Scientist: The target is a bacterial single-strand binding protein: MKQEMMNINANLVAEPIFSSFEKDGETVEVVNFALVKKYGKGKEYINCAAYGEKVETAKDFVKGDLIHIFGYFKEREKDGKTYKNFLVKSYNKIEKKENKEEE

The starting binder is a nanobody: QVQLVETGGGLVQPGGSLRLSCAASGFTVKHNLMGWARQVPGKGLEWVSRIQATGRTYYQDSVKGRFTISRDNAKSTVYLQMNSLKPEDTAVYYCAKVTLEGGKIQYLWGQGTQVTVSS

Structure prediction before any mutation:
Amino acid sequence: MKQEMMNINANLVAEPIFSSFEKDGETVEVVNFALVKKYGKGKEYINCAAYGEKVETAKDFVKGDLIHIFGYFKEREKDGKTYKNFLVKSYNKIEKKENKEEE
Amino acid sequence: QVQLVETGGGLVQPGGSLRLSCAASGFTVKHNLMGWARQVPGKGLEWVSRIQATGRTYYQDSVKGRFTISRDNAKSTVYLQMNSLKPEDTAVYYCAKVTLEGGKIQYLWGQGTQVTVSS
């Protein structure tokens, strides 16, 4: 199903939403978050999902953070509508270079 | 089917306390982002507090240290304990379930409960 693995850098739109569900007696953790990538005067939104232990990375994300995501787009249908989500394989916040001075 | 019902509002003097309850039906509270918002007279709707499925909480600056969000998953209930109440806390308080579906935030709101802080 994953046909094109992609690397994308984009900014976090809002605080990630954490949820979970039960599968075969086990709790599966989920994080959903949206990123925005600007192109000149336009915008593209990327709807991301990460599962399991991978959700941990998103727990310190703040609105506006620059996020690198690696993974692939997957389409799904719900209630007759088609949704396109980025299934995250790995990701990280891109941070500014730290000052070398210490207190 | 899927619904939220708030209770526990009322009239209270400044400095007093109230505990709001939000009874949820049709879904599992512990697996979802839940929150409390309020409609202050003459103003728009504003977030007060949220609790993520992970248990992590958020509070608006004006209520930090005074309000506490919690949940009882066995009773499918979310609570807002409000201490040291001020007249500015007067509002209709709404419970919410928050999800992200197709990149859009979806809300399920309760009917609201009035909190009035006045002498």
């Amino acid at each position: 199903m994953k046909q094109e693995m992609m690397n994308i850098n984009a900014n976090l739109v809002a605080e990630p939403i954490f949820s979970s569900f039960e599968k075969d007696g086990e709790t599966v953790e989920v994080v959903n978050f949206a990123l925005v990538k600007k192109y000149g005067k336009g915008k593209e939104y990327i709807n991301c999902a990460a599962y399991g232990e991978k959700v941990e990375t998103a727990k310190d994300f703040v609105k506006g953070d620059l996020i690198h995501i690696f993974g692939y787009f997957k389409e799904r249908e719900k209630d007759g509508k088609t949704y396109k989500n980025f299934l995250v394989k790995s990701y990280n916040k891109i941070e500014k270079k730290e000052n070398k001075e210490e207190e | 089917q899927v619904q939220l019902v708030e209770t526990g509002g009322g009239l209270v003097q400044p400095g007093g306390s109230l505990r709001l309850s939000c009874a949820a039906s049709g879904f599992t509270v512990k697996h979802n982002l839940m929150g409390w918002a309020r409609q202050v007279p003459g103003k728009g709707l504003e977030w007060v507090s949220r609790i993520q499925a992970t248990g992590r909480t958020y509070y608006q600056d004006s209520v930090k240290g005074r309000f506490t969000i919690s949940r009882d998953n066995a009773k499918s209930t979310v609570y807002l304990q409000m201490n040291s109440l001020k007249p500015e806390d007067t509002a209709v308080y709404y419970c919410a379930k928050v999800t992200l579906e197709g990149g859009k935030i979806q809300y399920l709101w309760g009917q609201g409960t009035q909190v009035t802080v006045s002498s």

How does it sit?

Colleague: All structures and binding effects here are inferred by computation, not observed. Numbering is sequential along each chain, with no antibody scheme. The binder's CDR1 and CDR2 loops lie along target residues Glu15 to Glu22, mostly a strand, with CDR2 also reaching Lys59. CDR3 extends toward the target's Asn32, Asn47, Lys78 and Tyr83.

Scientist: Taking that binder as the baseline, what does Gln52→Tyr do?

Colleague: Gln52, in CDR2, hydrogen-bonds to the target backbone at Pro16 and Phe18. The mutation is predicted to be deleterious. No reliable pose emerges, perhaps because a rigid ring cannot reproduce the amide's bonds.

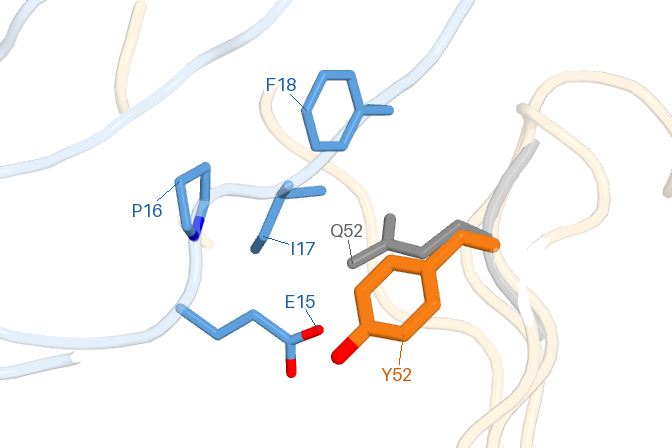
Gln52→Tyr near target Pro16 and Phe18, with the old side chain gray, the new one orange and target residues blue. Each close-up shows one of several predicted models, with close polar atoms joined by dashes; some don't hold up in repeat predictions, and the text doesn't count them.

Scientist: And Thr54→Leu, in the same loop?

Colleague: Thr54 rests against target Phe18. The modelled interaction gets weaker. The candidate's placement is uncertain, but leucine may be too large here.

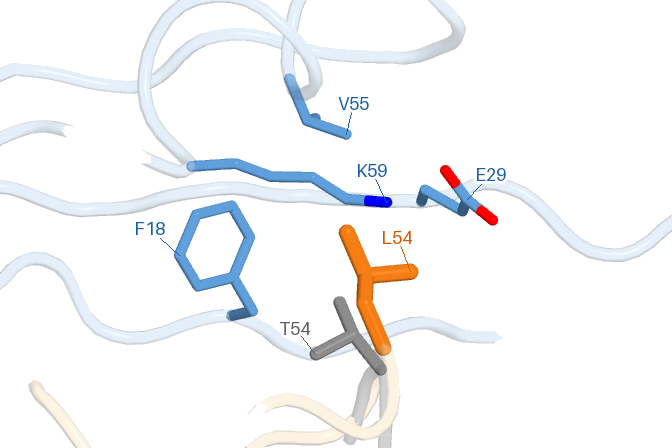
Thr54→Leu near target Phe18 and Lys59.

Scientist: What about His31→Tyr, Gln52→Arg and Arg56→Tyr together?

Colleague: His31, in CDR1, hydrogen-bonds to target Ser20 and Glu22. Gln52 holds the target backbone, as does Arg56 at Lys59. The calculation disfavors this candidate. It yields no dependable pose, and no single mutation can be blamed.

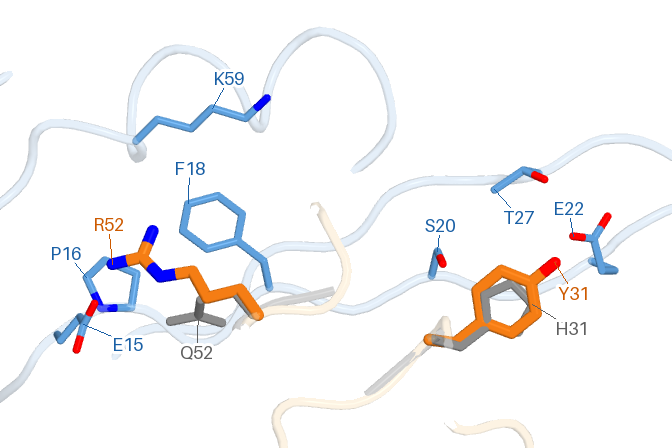
His31→Tyr and Gln52→Arg near target Pro16, Phe18, Ser20 and Glu22.

Scientist: How does Val98→Glu fare?

Colleague: Val98, in CDR3, grazes target Ile17. The modelled interaction weakens. The pose is unresolved, though a charge beside that hydrophobic side chain could be costly.

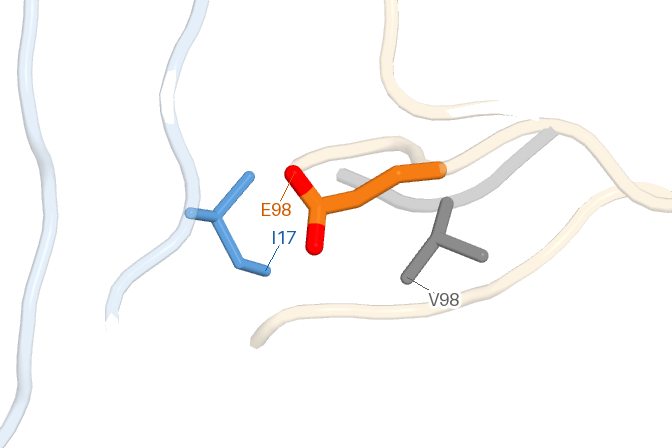
Val98→Glu near target Ile17.

Scientist: And Arg56→Leu?

Colleague: Arg56, in CDR2, lies against target Lys59 and bonds to its backbone. The mutation is predicted to be neutral, so the baseline stays. Leucine only brushes Lys59, while binder Thr54 now packs there, possibly compensating.

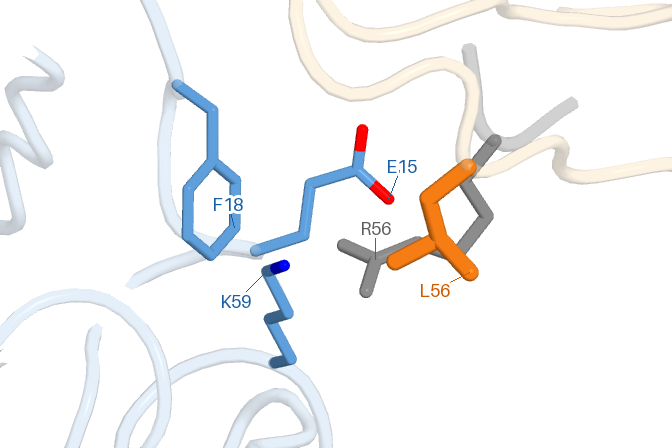
Arg56→Leu near target Glu15, Phe18 and Lys59.

Scientist: What happens with Arg56→Gln, Glu101→Asp and Gly102→Tyr?

Colleague: Arg56 has that Lys59 contact. In CDR3, Glu101 forms a salt bridge with target Lys78 and touches Tyr83, while Gly102's backbone bonds to target Asn47. The modelled interaction gets much stronger, and this candidate becomes the baseline.

Tyr102 nestles against target Arg76, Tyr83, Lys84 and Asn85, Asp101 pairs with Arg76, and Gln56 grazes target Glu15. The binder shifts: its His31 trades bonds to target Ser20 for Ser19 and Glu29, and its Arg50 loses a salt bridge to Glu15. A ring filling space that glycine left empty is a plausible cause, but this candidate cannot separate the three mutations.

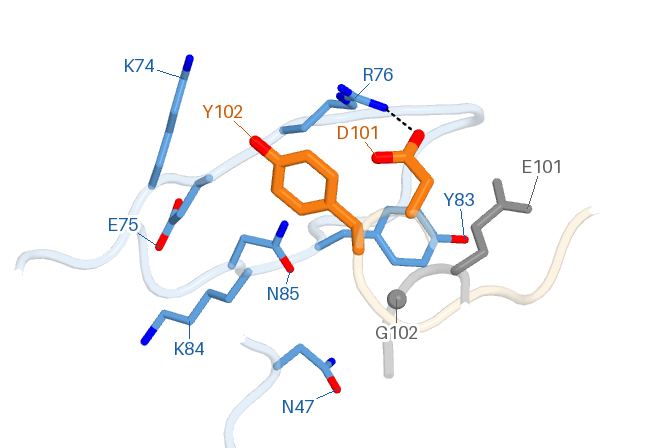
Gly102→Tyr and Glu101→Asp near target Arg76, Tyr83, Lys84 and Asn85.

Scientist: From there, what about Leu33→Phe, Gln52→Tyr and Thr54→Tyr?

Colleague: Leu33, in CDR1, meets target Ile17 and pairs backbones with Phe18. Gln52 bonds to target Glu15 and Pro16, and Thr54 touches target Phe18 and Lys59. The combination is predicted to be strongly deleterious. It has no trustworthy pose; three added rings may overcrowd this stretch.

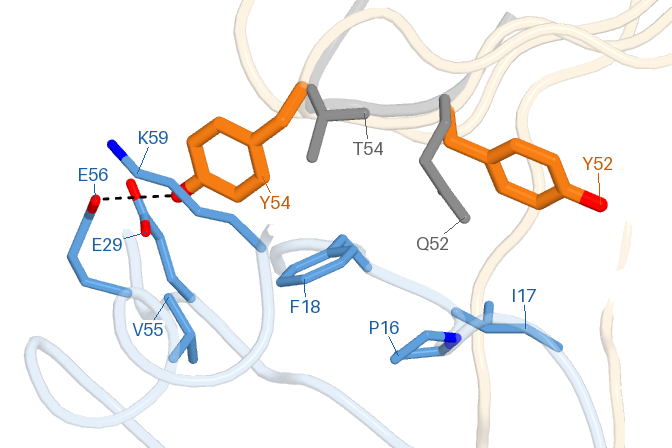
Thr54→Tyr and Gln52→Tyr near target Pro16, Ile17, Phe18 and Lys59.

Scientist: And Gly26→Arg, Thr28→Leu and Asn32→Ser, all in CDR1?

Colleague: Gly26 and Thr28 skim target Glu22 and Ser20, respectively. Binder Asn32 sits against target Ser19 and hydrogen-bonds to Ser20. This candidate is disfavored by the calculation. The pose shifts, Arg26 and Leu28 find no lasting partner, and Ser32 just reaches target Phe18. Losing the asparagine's bonds may matter, though that change isn't isolated.

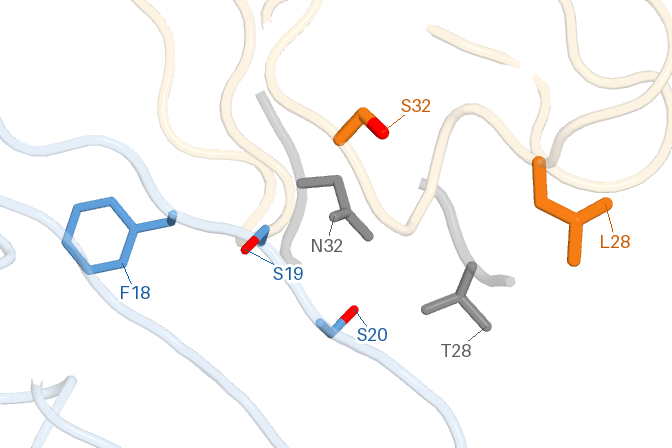
Asn32→Ser and Thr28→Leu near target Phe18, Ser19 and Ser20.

Scientist: How about Leu33→Gln, Gln52→Tyr and Tyr58→Asp?

Colleague: Leu33 and Gln52 engage the target from Glu15 to Phe18, and Tyr58, in CDR2, lightly touches Glu15. The modelled interaction gets much weaker. Without a credible pose, contacts cannot say why.

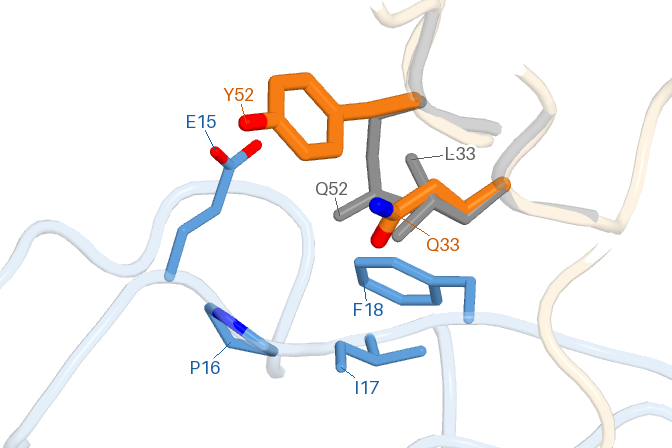
Gln52→Tyr and Leu33→Gln near target Glu15 through Phe18.

Scientist: What does Gln56→Lys do?

Colleague: Gln56 makes marginal contact with target Glu15. The mutation is predicted to be beneficial and joins the baseline. Lysine's contact is also marginal, and binder Thr54 loses its packing against target Phe18, so contacts don't explain the gain. Longer-range attraction to the glutamate might contribute.

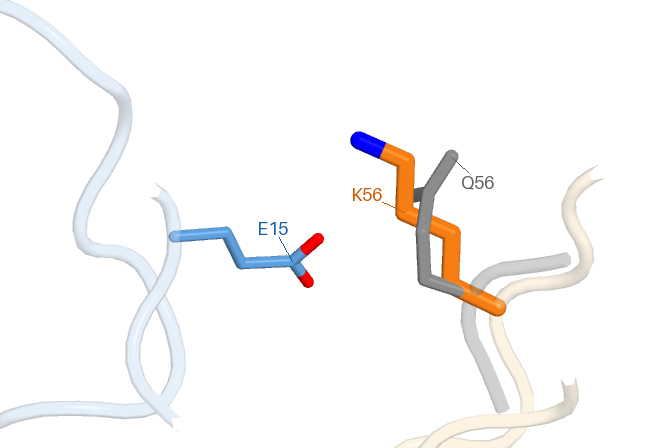
Gln56→Lys near target Glu15.

Scientist: And Gln52→Tyr, Lys56→Arg and Lys104→Glu?

Colleague: Gln52 bonds to target Pro16 and leans on Phe18, Lys56 is near target Glu15, and Lys104, in CDR3, lies against target Tyr83. The calculation strongly disfavors this candidate. Tyr52 touches Glu15, Arg56 forms a salt bridge with it, and Glu104 still meets Tyr83. However, the Pro16 bond goes, binder Thr54 leaves target Lys59, and binder Tyr58 loses a bond to Glu15. The new salt bridge apparently cannot offset the other changes.

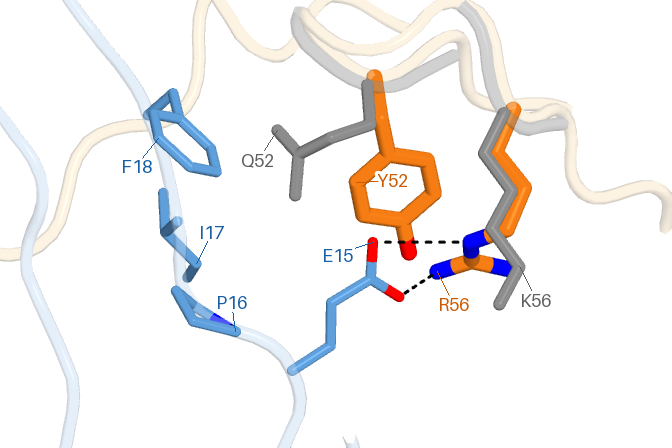
Gln52→Tyr and Lys56→Arg near target Glu15, Pro16 and Phe18.

Scientist: What about Thr54→Ile?

Colleague: Thr54 rests against target Lys59. The modelled interaction becomes far weaker. Isoleucine touches both Phe18 and Lys59 on the target, but the binder moves, and its His31 swaps target Ser19 and Glu29 for Ser20. As with leucine, replacing the hydroxyl with hydrophobic bulk may spoil the fit.

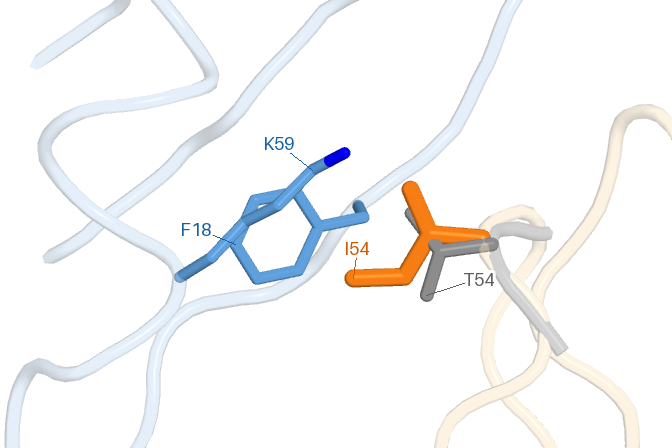
Thr54→Ile near target Phe18 and Lys59.

Scientist: And Thr99→Trp?

Colleague: Thr99, in CDR3, contacts target Ser19. The calculation favors this mutation, and it is carried forward. Tryptophan only skims target Ile17 and Ser19, and binder Leu100 loses a backbone bond to target Asn32, so the contacts leave the gain unexplained.

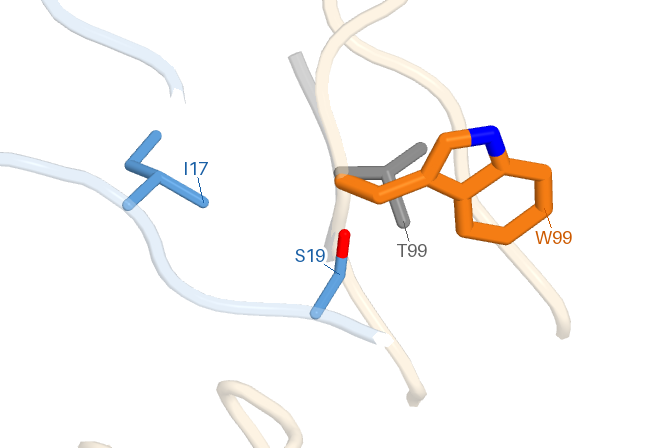
Thr99→Trp near target Ile17 and Ser19.

Scientist: How does Gln52→Tyr alone fare on this baseline?

Colleague: Gln52 still bonds to the backbone of target Pro16. The mutation is predicted to be deleterious. Tyrosine lies against target Ile17, but that bond disappears, along with binder Thr54's contact with target Lys59. Extra packing seems a poor exchange for the amide's bond.

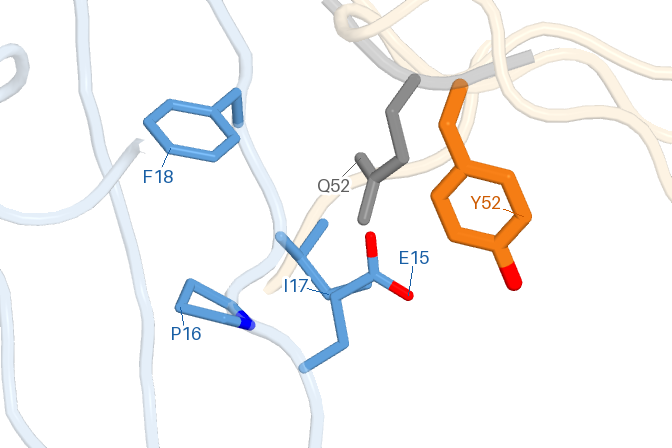
Gln52→Tyr near target Pro16 and Ile17.

Scientist: What about His31→Tyr, Leu33→Glu and Leu100→Phe?

Colleague: His31 bonds to target Ser19 and Glu29. Both leucines cover target Ile17, and Leu100 also meets target Asn32. The modelled interaction gets much weaker. The backbone pairings at 31 and 33 survive, and Phe100 also reaches target Asn47. But Tyr31 lacks the Glu29 hydrogen bond, Glu33 gives up Ile17, and binder Gln52 and Tyr102 lose hold of target Pro16 and of Lys84 and Asn85, respectively. These losses may outweigh the new contacts, though no one mutation can be singled out.

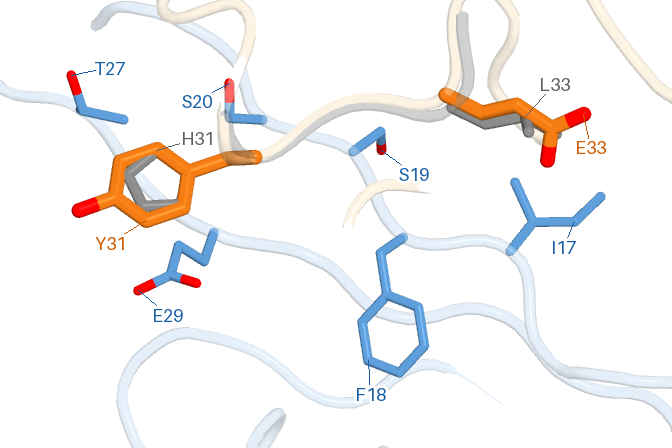
His31→Tyr and Leu33→Glu near target Ile17, Phe18, Ser19 and Glu29.

Scientist: And Tyr102→Gly?

Colleague: Tyr102 packs against target Arg76, Tyr83, Lys84 and Asn85. The reversion is predicted to be strongly deleterious. Glycine only brushes target Asn47, Arg76 and Tyr83, and binder Lys97 loses its bond to the backbone of target Ser20. This isolates the tyrosine and suggests that its packing contributed much to the earlier triple mutation.

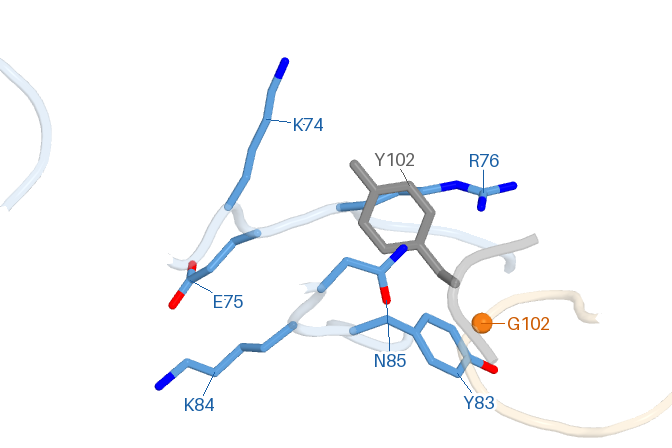
Tyr102→Gly near target Arg76, Tyr83, Lys84 and Asn85.

Scientist: What does Gly103→Ala do next door?

Colleague: Gly103 lightly touches target Asn47 and Asn85. The modelled interaction is essentially unchanged, so glycine stays. Alanine settles against Asn47, apparently adding too little to matter.

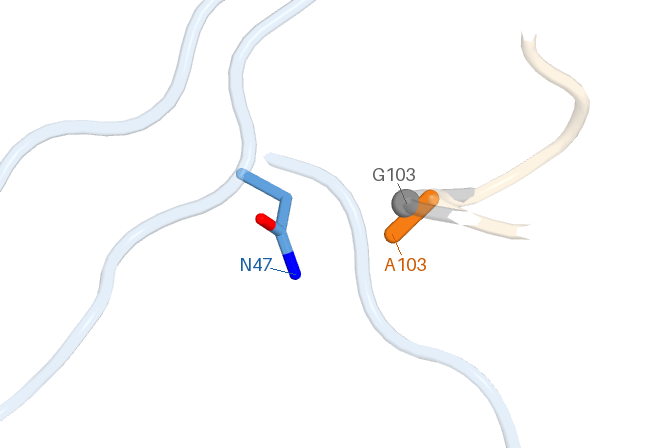
Gly103→Ala near target Asn47.

Scientist: Which design comes out best overall?

Colleague: The one carrying Arg56→Lys, Thr99→Trp, Glu101→Asp and Gly102→Tyr. Its modelled interaction is much stronger than the starting design's, and its interface is confidently predicted. Its sequence is: QVQLVETGGGLVQPGGSLRLSCAASGFTVKHNLMGWARQVPGKGLEWVSRIQATGKTYYQDSVKGRFTISRDNAKSTVYLQMNSLKPEDTAVYYCAKVWLDYGKIQYLWGQGTQVTVSS

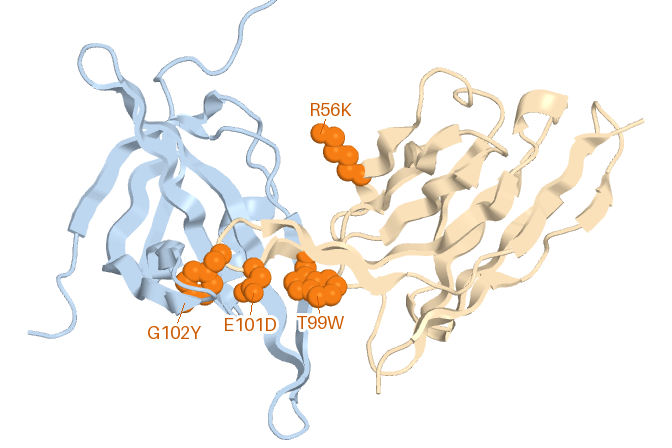
The final complex, with the target pale blue, the binder pale orange and side chains that differ from the start as orange spheres.

Scientist: So what does this target want from a binder?

Colleague: The predictions favor holding two areas. Along target Pro16 to Ser20, binder His31 and Leu33 pair backbone to backbone, while Asn32, Gln52 and Lys97 offer polar side chains to the target backbone. Leucines at binder positions 33 and 100 cover target Ile17, and a small threonine at 54 fits beside target Lys59. At the second area, around target Arg76 and Tyr83 to Asn85, the calculation strongly favors tyrosine over glycine at binder position 102. The acidic Asp101 beside it pairs with Arg76, though its own contribution is unknown. Lysine over glutamine at 56 and tryptophan over threonine at 99 are also favored, for less clear reasons.

The predictions argue against tyrosine at 52, larger hydrophobic residues at 54 and glutamate at 98. Replacing binder residues 31 to 33 is disfavored too, but that evidence comes only from combined mutations. Added contacts tend not to help the modelled interaction when they disturb the hydrogen bonds along the target strand.